What improves a nanobody against a Fulvivirga thioredoxin family protein

The starting design was a 122-residue nanobody (VHH) that sat mainly against loops of its target, a thioredoxin family protein from Fulvivirga (possibly just one domain of it). All structures and binding effects described here were computed, and none was measured. Numbering runs sequentially along each chain, without an antibody scheme.

Target: MKTLKNFSLVFILGLWAHIGCAQDQEEVKWHTNFNEALTEAKAEHKPILISFAGSDWCKPCIKLSKEVFDDSKFKDYAKENLVLMLADFPRLRKNQPDKDQIKANEALAAKYNKAGSFPLVVLIDSDEHVITQTGYQAGGSDNFISFLEKATEK

Starting design: QVQLQESGGGLVQPGGSLTLSCAASGYTDDILTMGWFRQAPGKENEGVAAINLILGRTTYADSVKGRFTISRDNAKDTVYLRMNSLKPEDTAIYYCASARFPEIDFDEFDYWGQGTQVTVSS

The two are predicted to dock like this:
Amino acid sequence: MKTLKNFSLVFILGLWAHIGCAQDQEEVKWHTNFNEALTEAKAEHKPILISFAGSDWCKPCIKLSKEVFDDSKFKDYAKENLVLMLADFPRLRKNQPDKDQIKANEALAAKYNKAGSFPLVVLIDSDEHVITQTGYQAGGSDNFISFLEKATEK
Amino acid sequence: QVQLQESGGGLVQPGGSLTLSCAASGYTDDILTMGWFRQAPGKENEGVAAINLILGRTTYADSVKGRFTISRDNAKDTVYLRMNSLKPEDTAIYYCASARFPEIDFDEFDYWGQGTQVTVSS
Repeated sequence: MKTLKNFSLVFILGLWAHIGCAQDQEEVKWHTNFNEALTEAKAEHKPILISFAGSDWCKPCIKLSKEVFDDSKFKDYAKENLVLMLADFPRLRKNQPDKDQIKANEALAAKYNKAGSFPLVVLIDSDEHVITQTGYQAGGSDNFISFLEKATEK
Repeated sequence: QVQLQESGGGLVQPGGSLTLSCAASGYTDDILTMGWFRQAPGKENEGVAAINLILGRTTYADSVKGRFTISRDNAKDTVYLRMNSLKPEDTAIYYCASARFPEIDFDEFDYWGQGTQVTVSS
């Protein structure tokens, strides 16, 4: 009785479910160094979204972060379309960044937040021209993304 | 309660320099502006310099522009007044003051220190 070489390898389909890139969709980089943000924006041909925030005193700034910046729809949009830049101005002693960071944030505000408004979001291109700006907007990430898409369509 | 403690006053010759310090203690979380005032003998109290603690933006009286510099260090809840090119007319008691509004308005300061004497004399 000759044993036939059977091509009957039973593939045990391993449940190698590819866990999706949910981690990438939940993680976006907020720059605190403008020159690094600008270098990335030039390399990727993306505008820079600058957020002027008061993280420990500005209630509308905190609301903007919770309703838009922390939302997965905005994070997905930003990963593909923006370089994110945070200029935070905390009040409390325990939250103060180092002196160089304070000076850098003040210089950025002198250029793009002359009125001293909080929150202020400024969208610039990679040549540092202002595309648009806004304060807090209701309507969550859907409305905020629609605003940004309209500002960048041309 | 907010407490403001001035230091650095003293006697200096005309053309000299001094640096005043004001340390804030107690409930300082709501302080958004700090400044310096002075009262010379026989004169009314006048605003000298003020700083917004959020953005570091400053306002000066015309009489001290170019000679005095206000700065802040929020990590220490302290503001400084560097006074250069001092004149006899700068002789006064200097008071530190604070306000809860970010807009600088010398009429709207809430809390005051005890004052420190600056004397500019030969």

In CDR1, the backbones of Thr28 and Ile31 hydrogen-bonded to target Arg91, while Leu32 leaned on that arginine and Asp29 on target Leu92. In CDR2, Ile54 and Leu55 covered a patch formed by target Trp57, Phe89, Arg91, Gly116 and Phe118, and Arg57 reached the backbone of target Asn113 and Lys114. The framework contributed too: Arg72 paired with target Glu106, and Asn74, Ala75 and Asp77 met target Arg91, Arg93 and Gln96. Each design was built on and compared with the reference, meaning the best design up to that point.

Design 1. I31L with L55G was predicted to bind far more weakly. Ile31 had bonded to target Arg91 through its backbone, and Leu55 had rested against target Phe89, Gly116 and Phe118. The variant could not be placed reliably on the target. Glycine strips away a whole hydrophobic side chain, a plausible cause, but the two mutations were not separated.

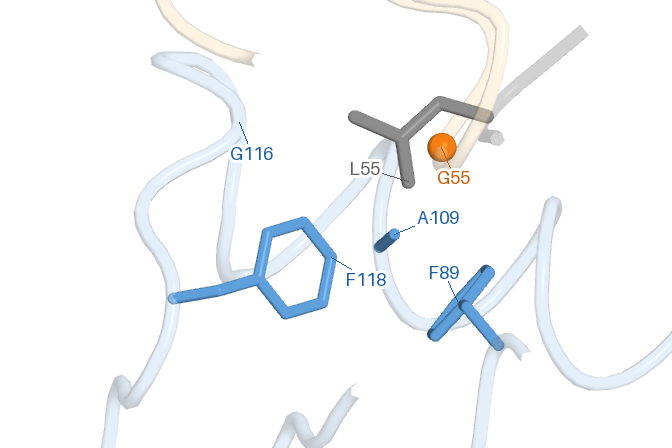
L55G near target Phe89, Gly116 and Phe118, with the old side chain in gray, the new one in orange and target residues in blue. Each close-up shows one of several predicted models, with close polar atoms joined by dashes; the text goes by what most predictions agree on, which may be fewer bonds.

Design 2. I54L greatly reduced predicted binding. Ile54 had nestled against target Trp57, Phe89, Arg91 and Phe118, whereas leucine gave no dependable binding geometry. The two residues have the same size but branch at different carbons, suggesting that this aromatic patch selected for shape as well as hydrophobicity.

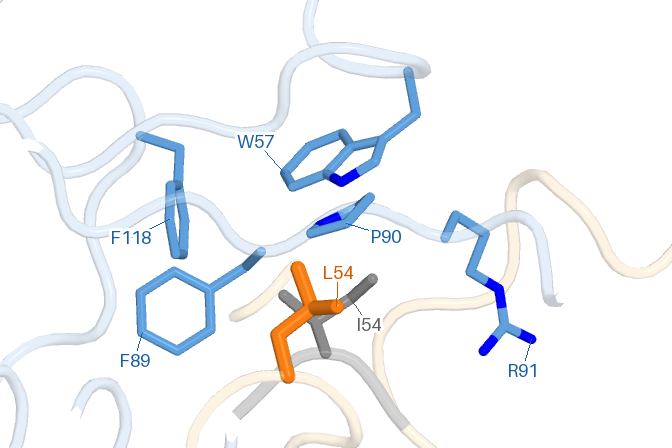
I54L beside target Trp57, Phe89, Arg91 and Phe118.

Design 3. I54V was computed to be strongly unfavorable, and the complex became uncertain. Valine keeps isoleucine's branch next to the backbone but lacks one carbon. It may have been too short to reach the target's aromatic rings as Ile54 had.

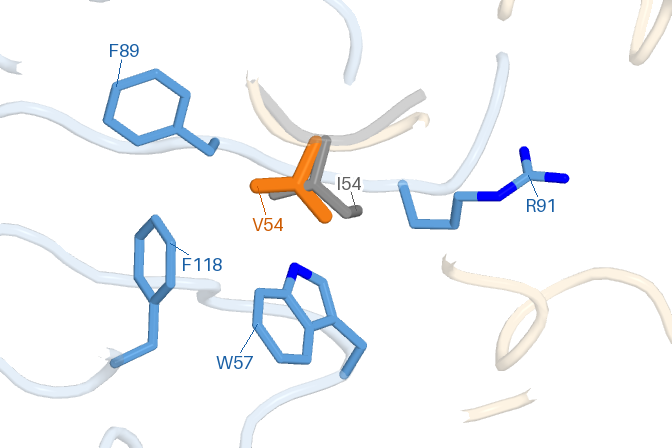
I54V with target Trp57, Phe89, Arg91 and Phe118.

Design 4. With I54M, predicted binding was sharply reduced, and no convincing arrangement emerged. Methionine is hydrophobic but unbranched and flexible, so it probably could not reproduce the compact fit of Ile54 against the same patch.

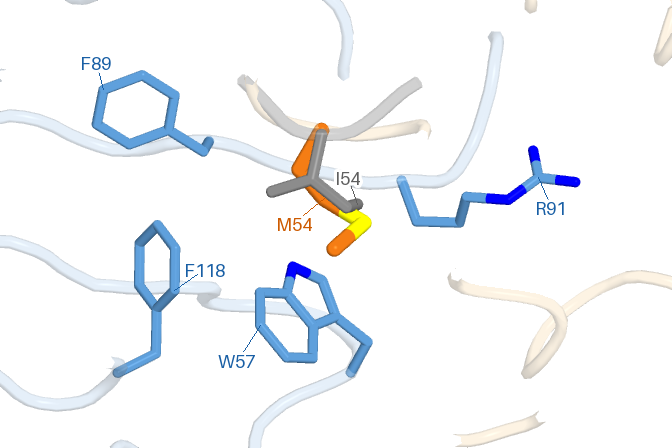
I54M facing target Trp57, Phe89, Arg91 and Phe118.

Design 5. I54V plus L55G was predicted to bind much more weakly. Both CDR2 residues that had touched target Phe89 and Phe118 became smaller, and the nanobody had no well-defined position. Since I54V alone had caused a large loss, this revealed little about glycine at 55.

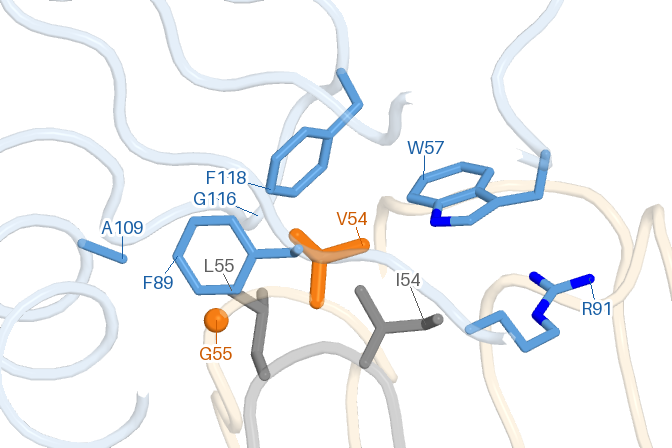
I54V and L55G near target Trp57, Phe89, Gly116 and Phe118.

Design 6. The pair I54M and R57S was computed to be highly unfavorable, leaving the binding mode unresolved. Binder Arg57 had lain along target Lys114 and hydrogen-bonded to the backbone there and at Asn113, a reach serine lacks. However, I54M was already costly alone, so serine's share was unknown.

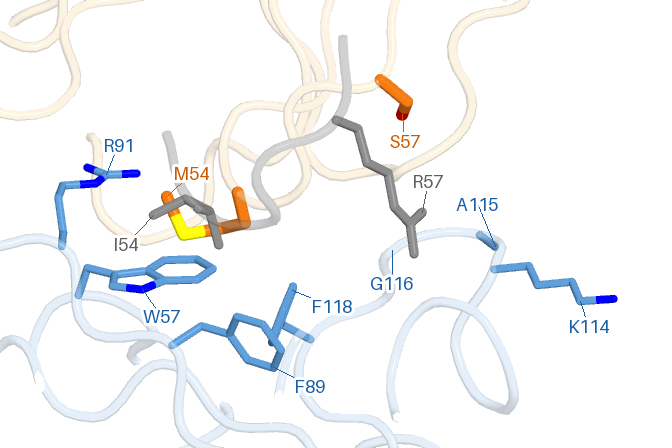
I54M and R57S with target Trp57, Phe89, Lys114 and Phe118.

Design 7. L53Q reduced predicted binding, though less severely than the preceding mutations. Leu53 in CDR2 had only grazed target Arg91, yet the glutamine variant had no reliable placement. So faint a contact did not explain the loss, although leucine may have helped shape the loop.

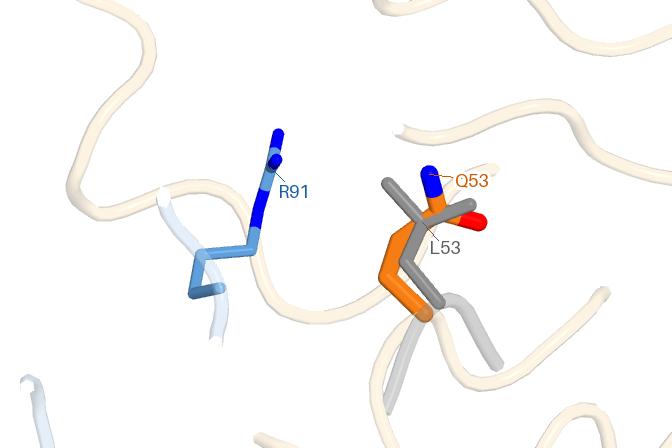
L53Q next to target Arg91.

Design 8. I31N was predicted to bind more tightly. Asn31 kept the backbone hydrogen bond to target Arg91 and added one from its side chain, which isoleucine cannot do. An amide oxygen is a good partner for arginine, so this bond was a likely source of the gain. Binder Leu53 also settled against Arg91, while Thr28 lost its bond to it and Asp29 slipped from target Leu92. This became the reference.

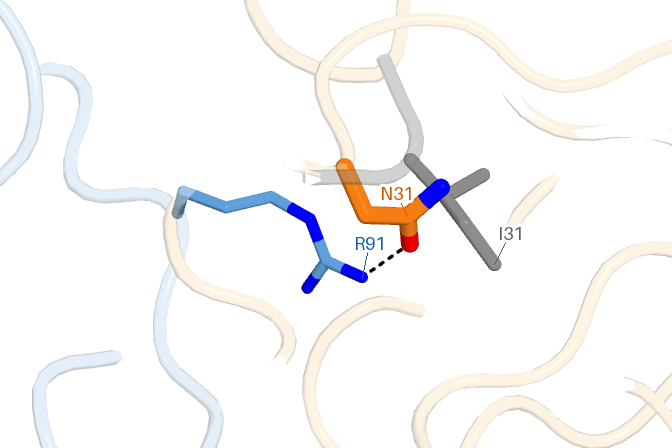
I31N alongside target Arg91.

Design 9. R57L cut predicted binding heavily, and the model no longer positioned the nanobody with confidence. Leucine's side chain cannot donate the hydrogen bonds that Arg57 had made to the backbone of target Asn113 and Lys114, which probably mattered.

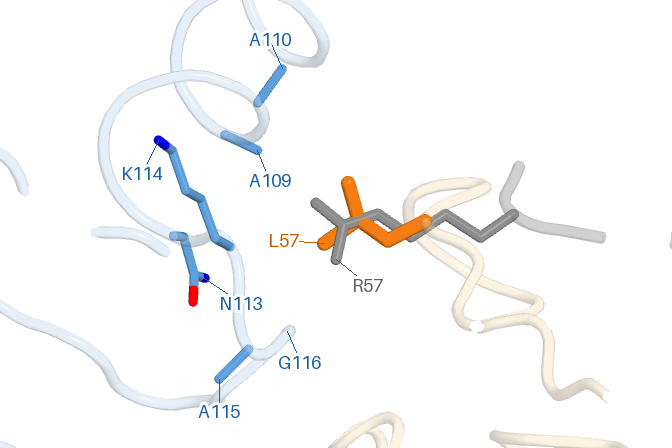
R57L near target Asn113 and Lys114.

Design 10. L55F was computed to be very unfavorable. Leu55 had fitted against target Phe89, Gly116 and Phe118, but no trustworthy complex was found with phenylalanine. An aromatic ring might seem a natural partner for those residues, but it was perhaps too bulky or rigid for the space.

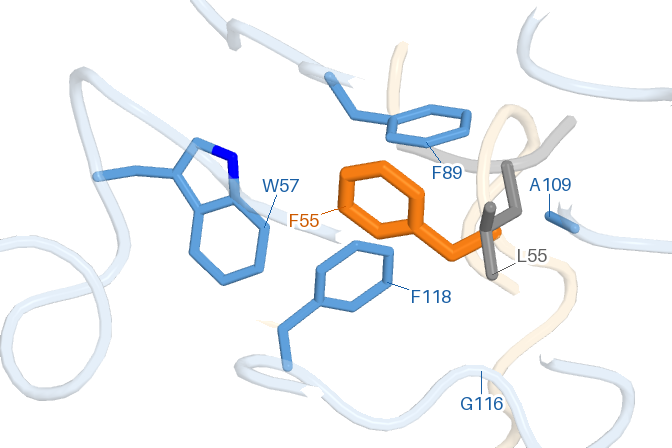
L55F beside target Phe89, Gly116 and Phe118.

Design 11. Predicted binding was improved by D29K. In the reference, Asp29 in CDR1 only brushed target Trp57 and Leu92, whereas Lys29 rested properly against Leu92. Lysine's longer hydrocarbon stretch likely suited that leucine better. The charge reversal may also have helped near target Asp56, although no salt bridge was seen. The new reference carried I31N and D29K.

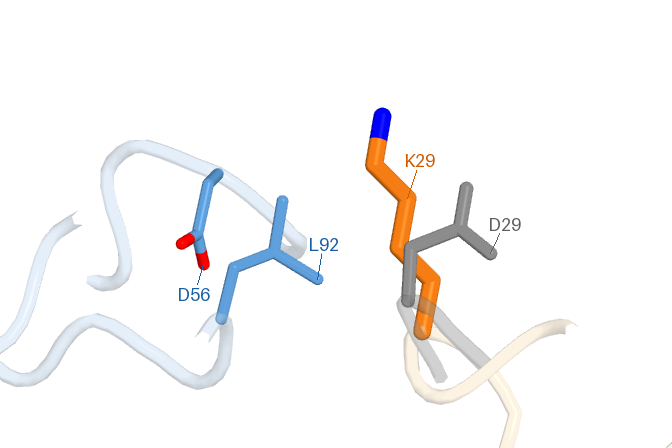
D29K with target Asp56 and Leu92.

Design 12. P102L together with E103T was computed to be favorable. Neither original CDR3 residue had touched the target consistently. Leu102 now lay against target Trp57 and Phe118, extending the hydrophobic coverage, while Thr103 made no lasting contact. Binder Asp77 lost its salt bridge to target Arg93. The leucine contact was a plausible explanation, but neither mutation was tested alone. Both joined the reference.

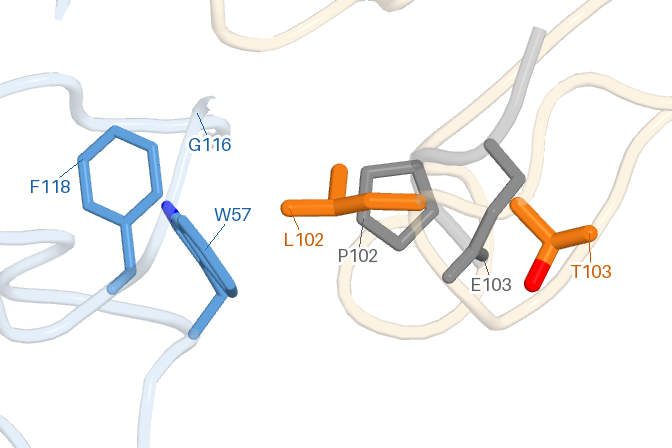
P102L and E103T near target Trp57, Gly116 and Phe118.

Design 13. Combining I54W and R57I lowered predicted binding drastically, with no credible docking. Tryptophan was probably too large for the site Ile54 had filled, and isoleucine at 57 could not replace arginine's bonds to the target backbone. Either could have been responsible.

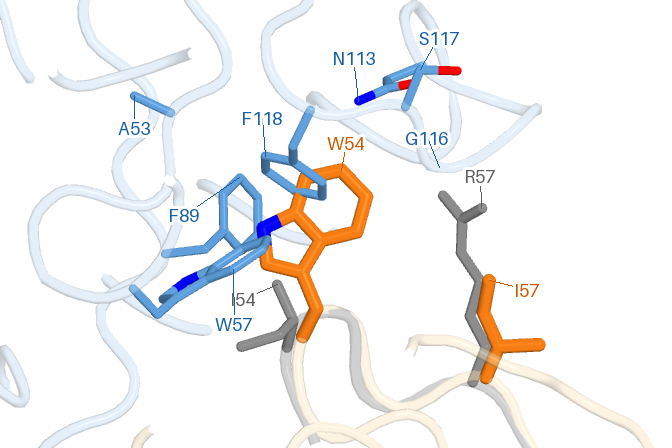
I54W and R57I, laid onto the earlier design's pose, with target Trp57, Phe89, Asn113 and Phe118.

Design 14. The R57A variant was predicted to bind more weakly. Ala57 had no persistent contact with the target, so the bonds to the backbone of target Asn113 and Lys114 were gone. Binder Asp77 regained its salt bridge to target Arg93, which may have softened the loss.

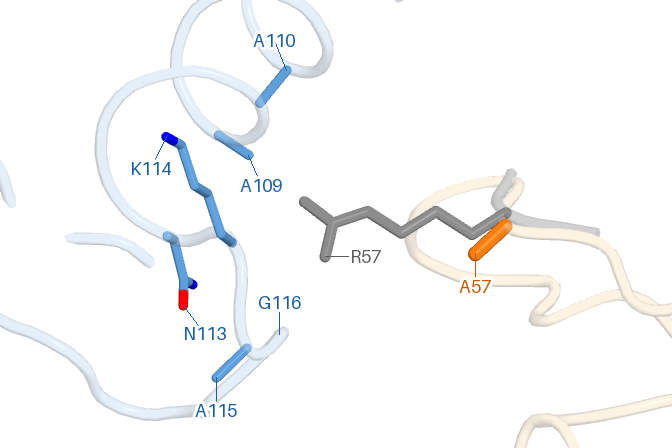
R57A opposite target Asn113 and Lys114.

Design 15. For I54K, predicted binding was reduced by a wide margin, and the interface could not be modelled reliably. Lysine would put a flexible, positively charged chain where Ile54 had met aromatic rings and target Arg91. Both shape and charge were likely mismatched.

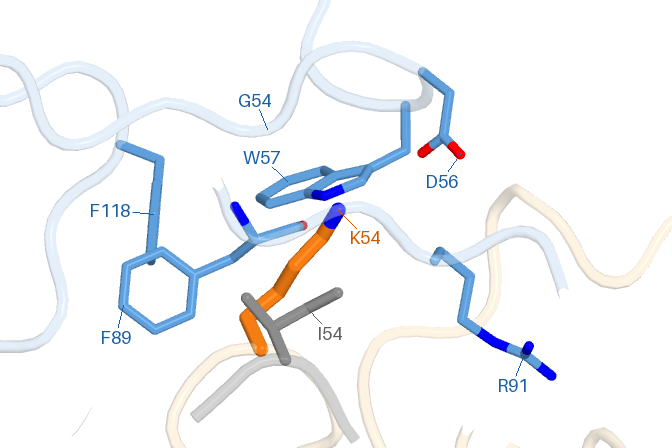
I54K, laid onto the earlier design's pose, among target Trp57, Phe89, Arg91 and Phe118.

Design 16. R57N was computed to be strongly unfavorable. Asn57 did not stay in touch with the target, and binder Leu53 also lost its hold on target Arg91. Asparagine can donate hydrogen bonds, but it was apparently too short to reach the backbone that arginine had engaged.

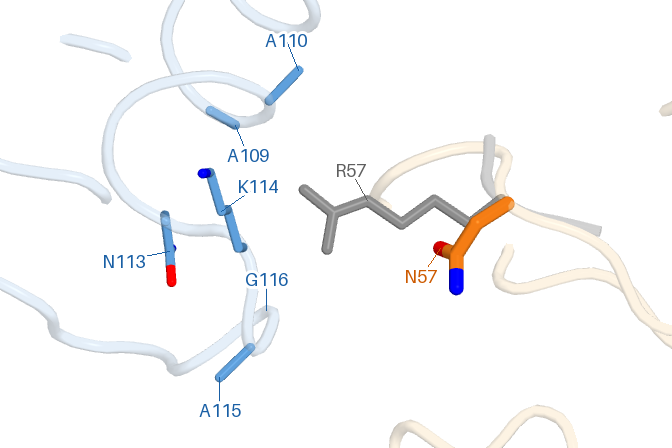
R57N near target Asn113 and Lys114.

Design 17. R57L, now made on the newer reference, was again predicted to bind far more weakly. As in design 9, arginine's hydrogen bonding was removed and the placement became uncertain. The mutations gained since then did not make up for it.

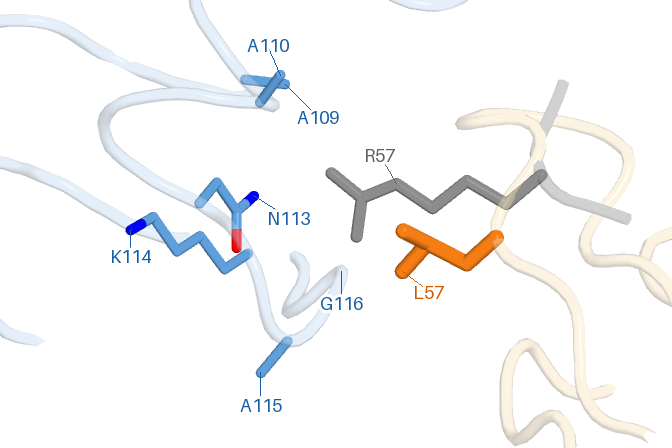
R57L beside target Ala110, Asn113 and Lys114.

Design 18. R57H brought a large reduction in predicted binding. His57 merely skimmed target Lys114, without arginine's backbone bonds. Every replacement here lacked arginine's combination of length and positive charge, which probably explained the shared direction. The contacts did not establish why alanine cost least.

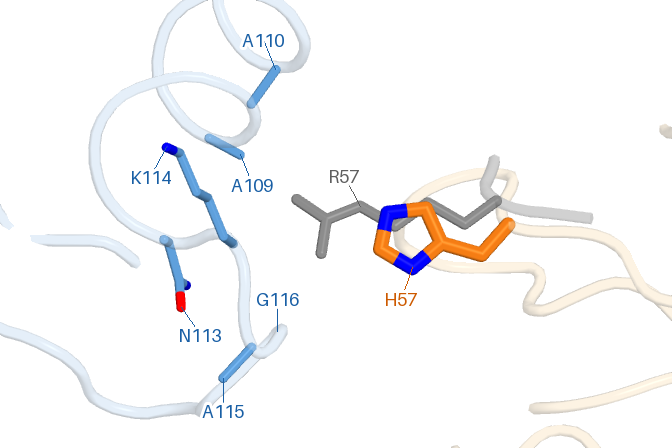
R57H facing target Asn113 and Lys114.

The best overall was design 12, carrying D29K, I31N, P102L and E103T. It was predicted to bind far more tightly than the starting design, and its interface was modelled with confidence.

Final design: QVQLQESGGGLVQPGGSLTLSCAASGYTKDNLTMGWFRQAPGKENEGVAAINLILGRTTYADSVKGRFTISRDNAKDTVYLRMNSLKPEDTAIYYCASARFLTIDFDEFDYWGQGTQVTVSS

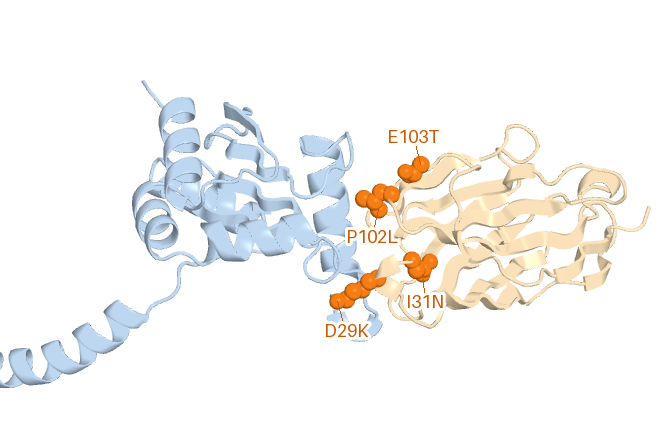
The whole final complex, with the target in pale blue, the binder in pale orange and side chains that differ from the start as orange spheres.

Against this target, the predictions favored closely fitted aliphatic side chains on the patch formed by target Trp57, Phe89 and Phe118. That meant isoleucine at binder position 54 and leucine at 55, joined by Leu102, whose benefit was seen only alongside Thr103. They favored arginine at binder position 57 for the backbone of target Asn113 and Lys114. Around target Arg91, they preferred a hydrogen-bonding asparagine at 31 and leucine at 53, while a long lysine at 29 lay against target Asp56 and Leu92. In the final framework, Arg72, Asp73 and Asp77 formed salt bridges with target Glu106, Lys99 and Arg91, respectively, though none was tested by mutation. The predictions argued against even conservative replacement of Ile54, an aromatic ring at 55, glutamine at 53, and shorter or hydrophobic substitutes for Arg57. The computed gains came from adding contacts through CDR1 and CDR3 while leaving the CDR2 sequence intact.